# Fitting a minibinder to chorismate mutase

This site on an actinomycete chorismate mutase poses a mixed chemical problem. Its helices display leucines and methionines among arginines, glutamates and threonines, and a nearby loop adds more positive charge. A binder has to cover greasy surface while accommodating polar groups that would otherwise be surrounded by water.

Target sequence: MNATQSGDRTAAPAKTGTTDRTGARTDEAATEITDARERIDDLDTRIISLVEERMAVSARIQQARIASGGRRVNLSREMEILARYRDHLGRPGTTLAMTLLELSRGRV

Starting minibinder, 92 residues: MSLEELKKLIKRFDPENADEVVDDIEVLPIKVGSLEAYLIRYRLKSGKPKALQVFVLEMGGSIIILGQLIPPDFTDDEVENFVKNLAKLLED

The two are predicted to dock like this:
């Protein structure tokens, strides 16, 4: 009785290591949740990458505006962005867009 | 808002310049409906003017504070109009 069977971690849905990370009560549900969590992690990686790209593009736009003698920030354009996010995602979308705008210009 | 609170907000949202801020800090509260906003204007020791827009939001029973540095040459009216339009996107 000296060996922990590794199957406990793969065969039992409520036993992925020392904690039940799925909350599921069947093997089928635990597998489905685990697969979906992997998809969510991939989506979050892609979302983060897109946000970083957006920040880089925004920085180039800000530099172009400054070089032309304009203001670094265009409030009319920011309102368009906020409205677009609200239109697709509701009120939480407005808040998300506010955060994206902060990330793009909160350092200067 | 106290000078201490203002310095904390500036340090949070303009950390690269926080040690250079002159203590003469101006605040314009802009409240539209349930949206609470503040326009904070300050200068660096170099004389460079700065402007920080702060929004206090309620989300899921929590308070969220967002801040955005903006060009200091925006007028109070331009900022107030932006806050009014933002408030519409946060109601309904």
């Amino acid at each position: 009785m000296n060996a922990t069977q590794s199957g406990d971690r793969t065969a039992a849905p409520a036993k992925t290591g020392t904690t039940d990370r799925t909350g599921a009560r069947t093997d089928e549900a635990a597998t489905e949740i685990t697969d979906a969590r992997e998809r969510i992690d991939d989506l979050d990686t892609r979302i983060i990458s897109l946000v970083e790209e957006r920040m880089a593009v925004s920085a180039r736009i800000q530099q172009a505006r400054i070089a032309s003698g304009g203001r670094r920030v265009n409030l009319s354009r920011e309102m368009e962005i906020l409205a677009r996010y609200r239109d697709h995602l509701g009120r939480p979308g407005t808040t998300l867009a506010m955060t994206l705008l902060e990330l793009s210009r909160g350092r200067v | 808002m106290s000078l201490e609170e203002l310095k904390k907000l500036i340090k949070r949202f303009d950390p690269e310049n926080a040690d250079e801020v002159v203590d003469d800090i101006e605040v314009l509260p802009i409240k539209v409906g349930s949206l609470e906003a503040y326009l904070i204007r300050y200068r660096l020791k170099s004389g460079k003017p700065k402007a920080l827009q702060v929004f206090v939001l309620e989300m899921g029973g929590s308070i969220i504070i967002l801040g955005q540095l903006i060009p200091p040459d925006f007028t109070d009216d331009e900022v107030e109009n932006f806050v009014k339009n933002l408030a519409k996107l946060l109601e309904d």

All structures and outcomes here are computed predictions, with nothing measured in a lab. Each variant is built on the incumbent, the best design so far. Target residues are always labelled as such, and all others belong to the binder.

## Phe82Leu + Asp92Gln

Phe82, in helix 2, rests against target Leu75, Met79 and Leu82, while the terminal Asp92 grazes target Arg86. Predicted affinity decreases sharply, and no reliable binding pose emerges. Leucine may be too small to replace the ring, though the edits are not separated.

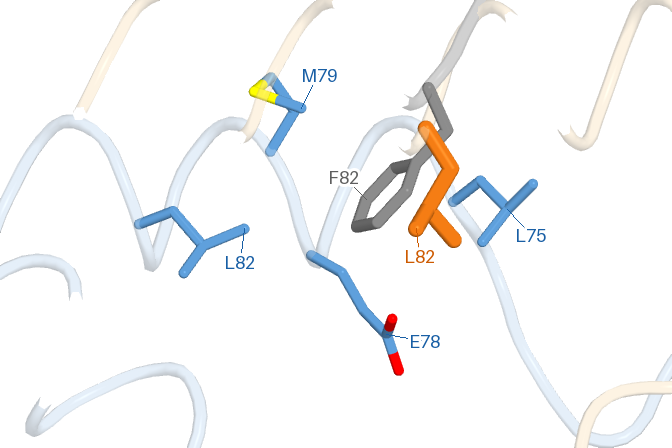
Phe82Leu overlaid on the incumbent's pose, with the old side chain gray, the new one orange, and target Leu75, Glu78, Met79 and Leu82 blue. Throughout, dashed lines are the polar contacts of just the one model drawn; the text goes by what most predictions agree on, which may be fewer bonds.

## Leu86Arg

One helical turn along, Leu86 contacts target Leu82 and Met98. Arginine here is expected to reduce affinity greatly. The binder's placement becomes uncertain, probably because a charge is forced into a hydrophobic patch.

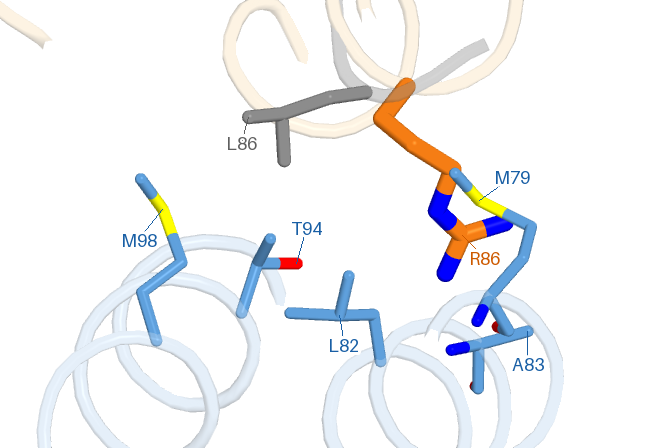
Leu86Arg overlaid on the incumbent's pose, near target Leu82 and Met98.

## Met59Glu + Leu66Arg

Met59, in strand 3, lies against target Thr95, and Leu66, in strand 4, against target Met98. The modelled interface improves, making this variant the incumbent.

Glu59 only brushes target Thr95. Arg66 keeps the contact with target Met98, hydrogen-bonds to target Thr99 and forms a salt bridge with target Glu102, which loses its contacts with Phe13 and Gly67. Arginine's hydrocarbon stem and charged tip plausibly suit this border between greasy and polar surface, although either edit could be responsible.

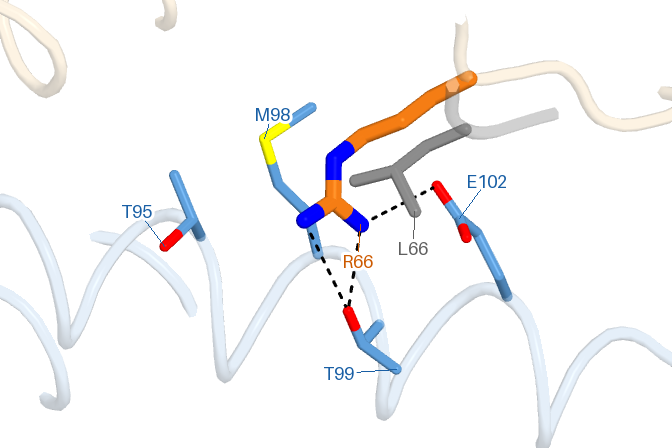
Leu66Arg beside target Met98, Thr99 and Glu102.

## Phe82Leu + Leu86Gly

Phe82 covers target Leu75, Met79 and Leu82, and Leu86 now meets target Met98. The modelled interface deteriorates severely, leaving no dependable pose. Both edits remove hydrophobic bulk, and glycine may also loosen the helix.

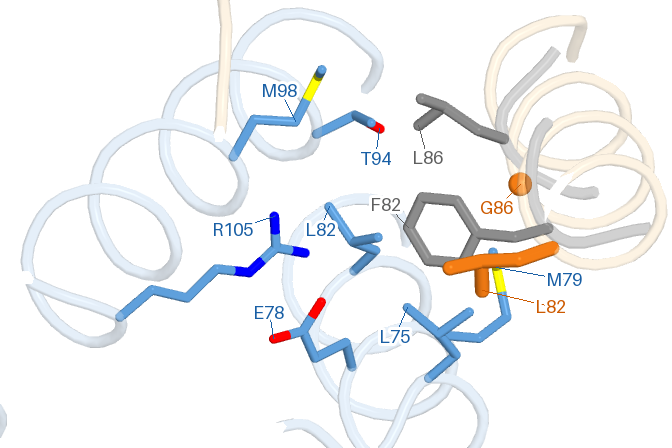
Phe82Leu + Leu86Gly overlaid on the incumbent's pose, near target Leu75, Met79, Leu82 and Met98.

## Glu59Leu

Glu59 makes only glancing contact with target Thr95. With leucine, predicted affinity decreases. Leu59 skims target Arg91 and Thr95, and Lys50 gains a hydrogen bond to the target Val108 backbone, but Arg66 and Leu90 lose some packing. A negative charge may be preferable so near target Arg91.

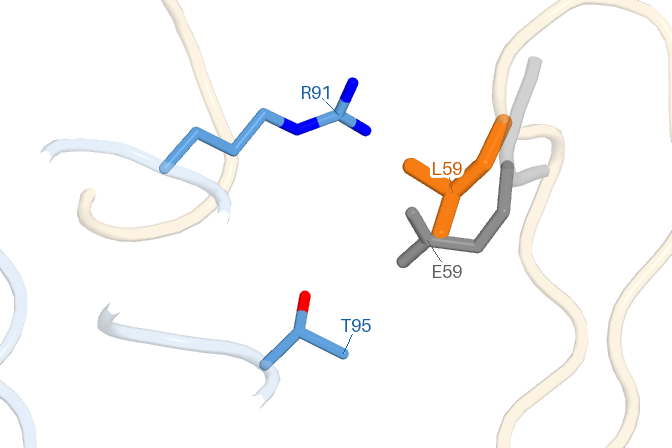
Glu59Leu near target Arg91 and Thr95.

## Phe55Val + Glu78Gln

Phe55, in strand 3, touches target Met98, and the binder's Glu78, in helix 2, forms a salt bridge with target Arg71. Together the edits are expected to reduce affinity. Val55 scarcely reaches the methionine and Gln78 has no lasting partner, so either loss could matter.

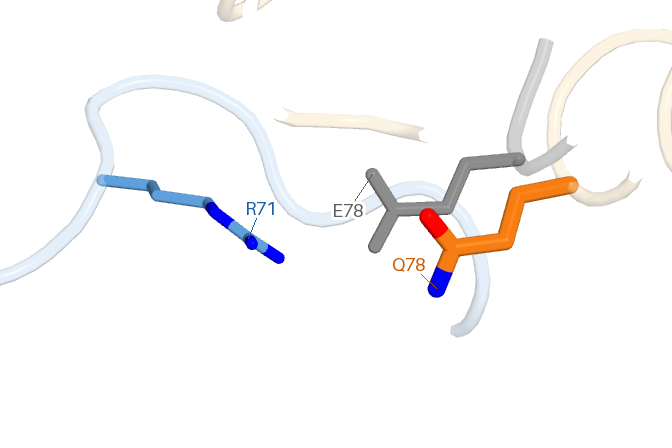
Glu78Gln with target Arg71.

## Glu58Asp + Phe82Tyr

Glu58, in strand 3, hydrogen-bonds through its backbone to target Arg91, while Phe82 sits on target Leu75, Met79 and Leu82. Predicted affinity is essentially unchanged, and the incumbent stays. Asp58 keeps the backbone bond. Tyr82 preserves the ring's packing and adds a hydrogen bond to target Glu78, without evident net benefit.

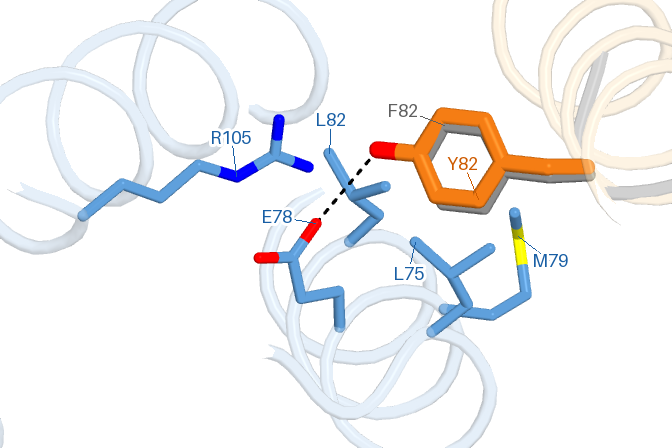
Phe82Tyr among target Leu75, Glu78, Met79 and Leu82.

## Ile70Lys + Leu90Ile

Loop residue Ile70 grazes target Arg72. Leu90, at the end of helix 2, contacts target Arg91 and Thr94, and its backbone hydrogen-bonds to that arginine. Predicted affinity decreases steeply, with no trustworthy pose. Isoleucine's branching may fit poorly, or lysine may be repelled by the target's arginine-rich loop.

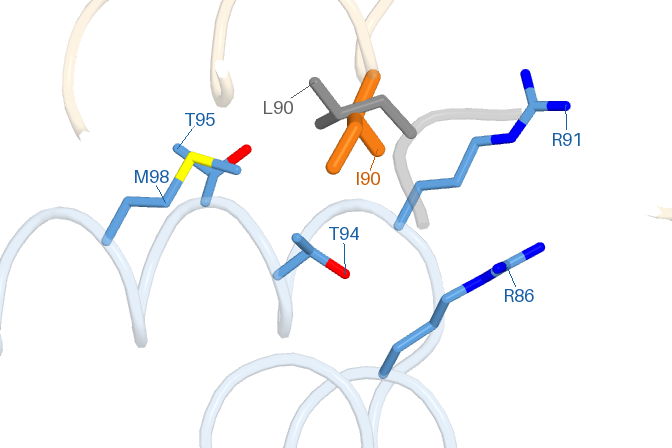
Leu90Ile near target Arg91, Thr94 and Met98.

## Leu89Asn

Leu89, in helix 2, nestles among target Met79, Leu82, Ala83 and Arg86, its backbone hydrogen-bonded to target Arg86 and Thr94. The modelled interface deteriorates drastically, and the binder cannot be placed with confidence. A small polar amide is probably a poor substitute in this largely nonpolar hollow.

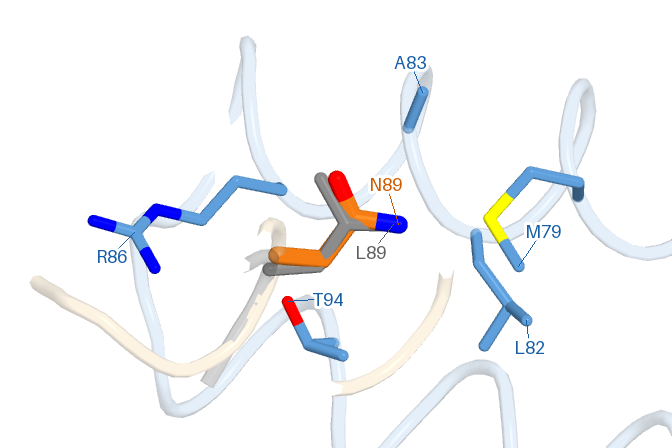
Leu89Asn overlaid on the incumbent's pose, among target Met79, Leu82, Ala83 and Arg86.

## Gln68Arg

Gln68, in strand 4, lies along target Arg105 and hydrogen-bonds to it. The edit is expected to enhance affinity and is carried forward. Arg68 trades that bond for a salt bridge with target Glu78, suggesting that its reach and charge outweigh the cost of a neighbouring arginine.

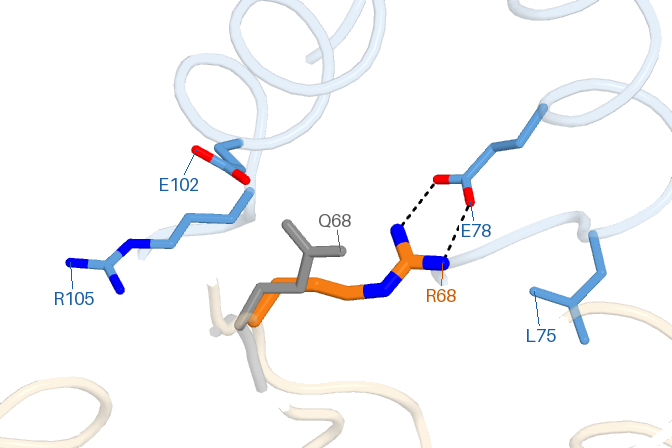
Gln68Arg with target Glu78, Glu102 and Arg105.

## Gly67Asn

Next door, Gly67 lightly touches target Glu102. Predicted affinity decreases with asparagine, which finds no stable target contact. The contacts offer little explanation.

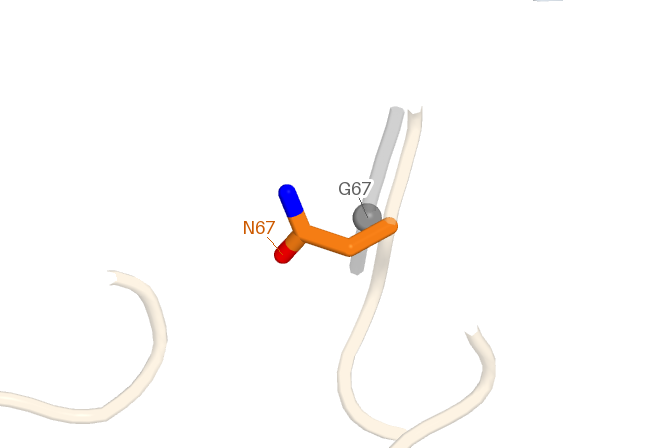
Gly67Asn, with no target residue close enough to draw.

## Leu90Tyr

Leu90 leans on target Arg91 and Thr94. With tyrosine, the modelled interface deteriorates. Tyr90 and Glu59 both gain hydrogen bonds to target Thr95, but position 90 stops packing against target Arg91, and Leu57 against target Met98. The larger ring may disturb the fit by more than the new bonds repay.

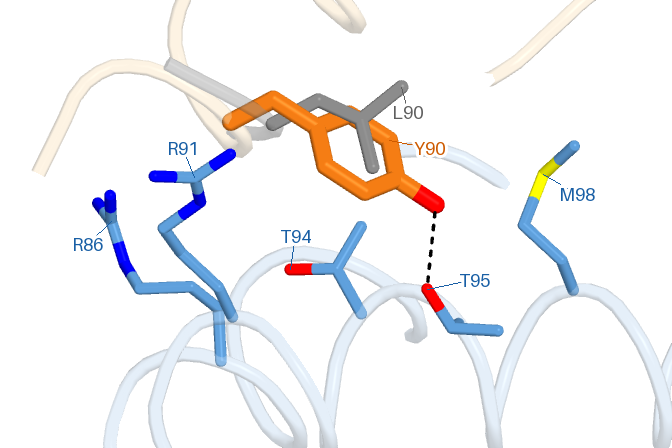
Leu90Tyr beside target Arg91, Thr94 and Thr95.

## Leu57Tyr + Phe74Tyr

Leu57, in strand 3, contacts target Met98, while loop residue Phe74 lies against target Arg71, Val73 and Leu75. Predicted affinity increases, and both edits join the incumbent.

Tyr74 hydrogen-bonds to target Arg71 and to the backbone of target Val73 and Leu75. Tyr57 only skims the target, and some contacts disappear, including the salt bridge from binder Glu78 to target Arg71. The new bonds to the target backbone are a plausible reason for the gain, but neither edit is tested alone.

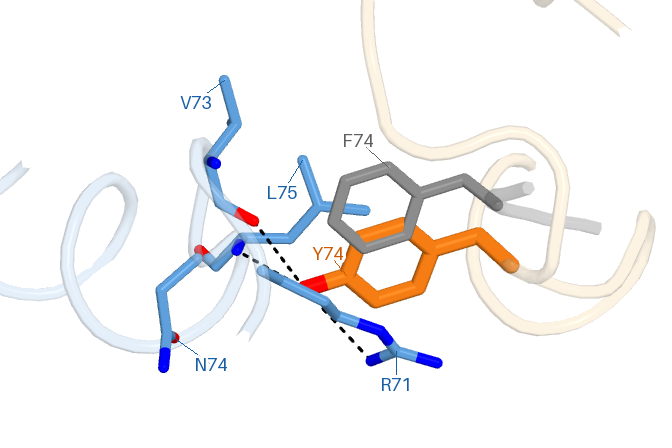
Phe74Tyr against target Arg71, Val73 and Leu75.

## Phe82His

Phe82 still spans target Leu75, Met79 and Leu82. Histidine is expected to reduce affinity substantially. It retains the first two contacts but loses target Leu82, suggesting that this patch needs a larger, more hydrophobic ring.

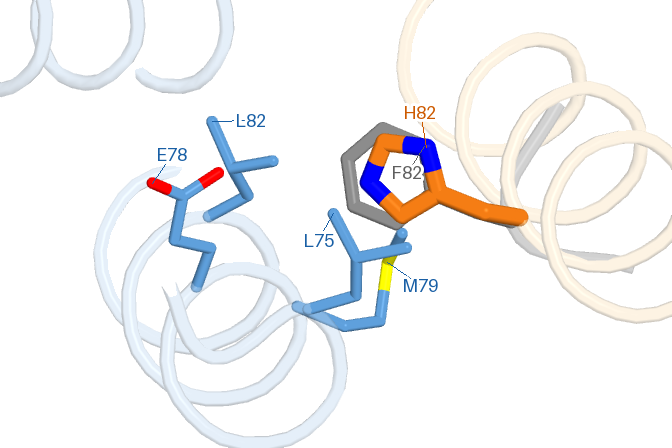
Phe82His among target Leu75, Met79 and Leu82.

## Glu16Asp

Glu16 sits in a loop with no persistent target contact. Predicted affinity holds about level, and the edit is not kept. Asp16 also lacks a partner, which likely explains the indifference.

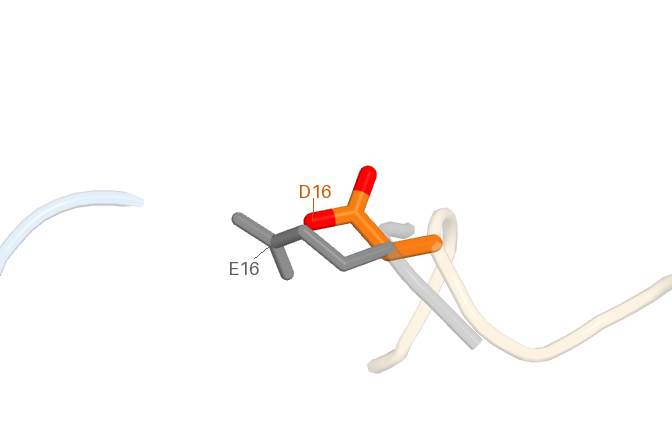
Glu16Asp, with no target residue within drawing range.

## Glu59Gln + Tyr74Asn

Glu59 now rests on target Thr95, and Tyr74 bonds to target Arg71, Val73 and Leu75. The modelled interface deteriorates greatly. Asn74 keeps a hydrogen bond to target Arg71 but loses its packing there and the bonds to the target backbone, while Gln59 makes only faint contact. Shorter reach at 74 and lost charge at 59 may both contribute.

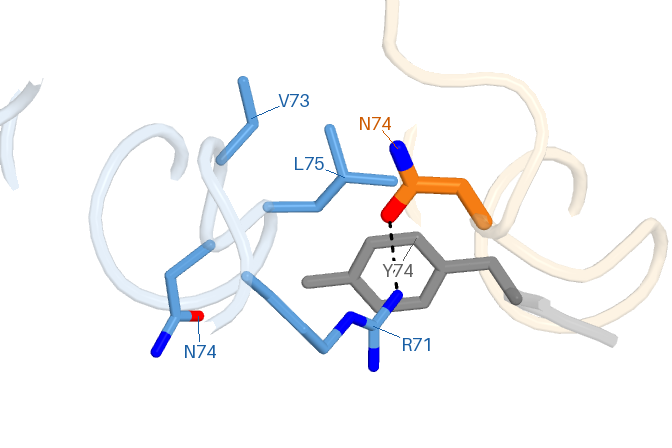
Tyr74Asn near target Arg71, Val73 and Leu75.

## Tyr74Arg + Leu90Lys

Tyr74 engages target Arg71, Val73 and Leu75, while Leu90 touches target Thr94 and bonds through its backbone to target Arg91. Predicted affinity decreases sharply, and no credible pose remains. Each edit puts positive charge near a target arginine, so repulsion is a likely cause.

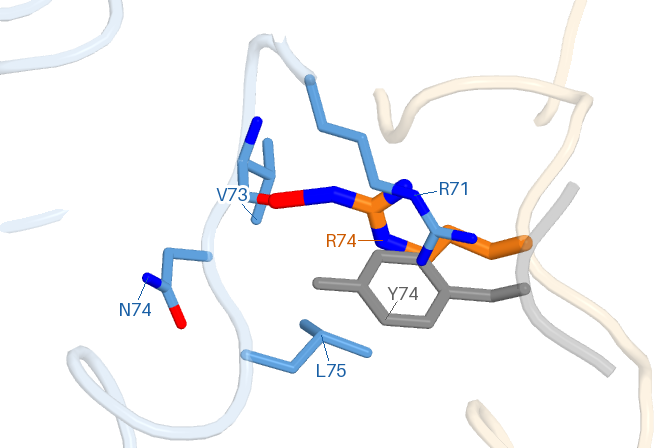
Tyr74Arg near target Arg71, Val73 and Leu75.

## What this target wants from a binder

The best design carries Leu57Tyr + Met59Glu + Leu66Arg + Gln68Arg + Phe74Tyr. Its interface is confidently modelled, and its predicted affinity is far above that of the starting design.

Final sequence: MSLEELKKLIKRFDPENADEVVDDIEVLPIKVGSLEAYLIRYRLKSGKPKALQVFVYEEGGSIIIRGRLIPPDYTDDEVENFVKNLAKLLED

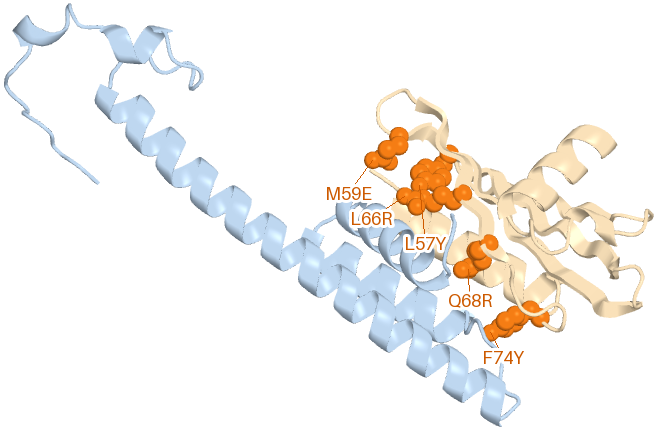
The final complex, with the target pale blue, the binder pale orange and the side chains that differ from the start as orange spheres.

The predictions favor a hydrophobic face on helix 2, laid over target Leu75, Met79, Leu82, Thr94 and Met98. That means phenylalanine at 82, where tyrosine also appears tolerable, and leucines at 86, 89 and 90.

Around this core, they favor long side chains with matching polar partners. Arg66 and Arg68 reach target Glu102 and Glu78, respectively, and Tyr74 combines ring packing with hydrogen bonds to the target backbone. Glutamate is preferred over leucine at 59, and glycine over asparagine at 67. The evidence for positions 66 and 74 comes only from paired edits.

The predictions argue against shrinking the core side chains, swapping them for charged or strongly polar ones, or placing tyrosine at 90. Positive charge at 70, 74 or 90 is also suspect, though it too is seen only in paired edits. An extra hydrogen bond is no guarantee of a better modelled interface, especially when the surrounding packing suffers.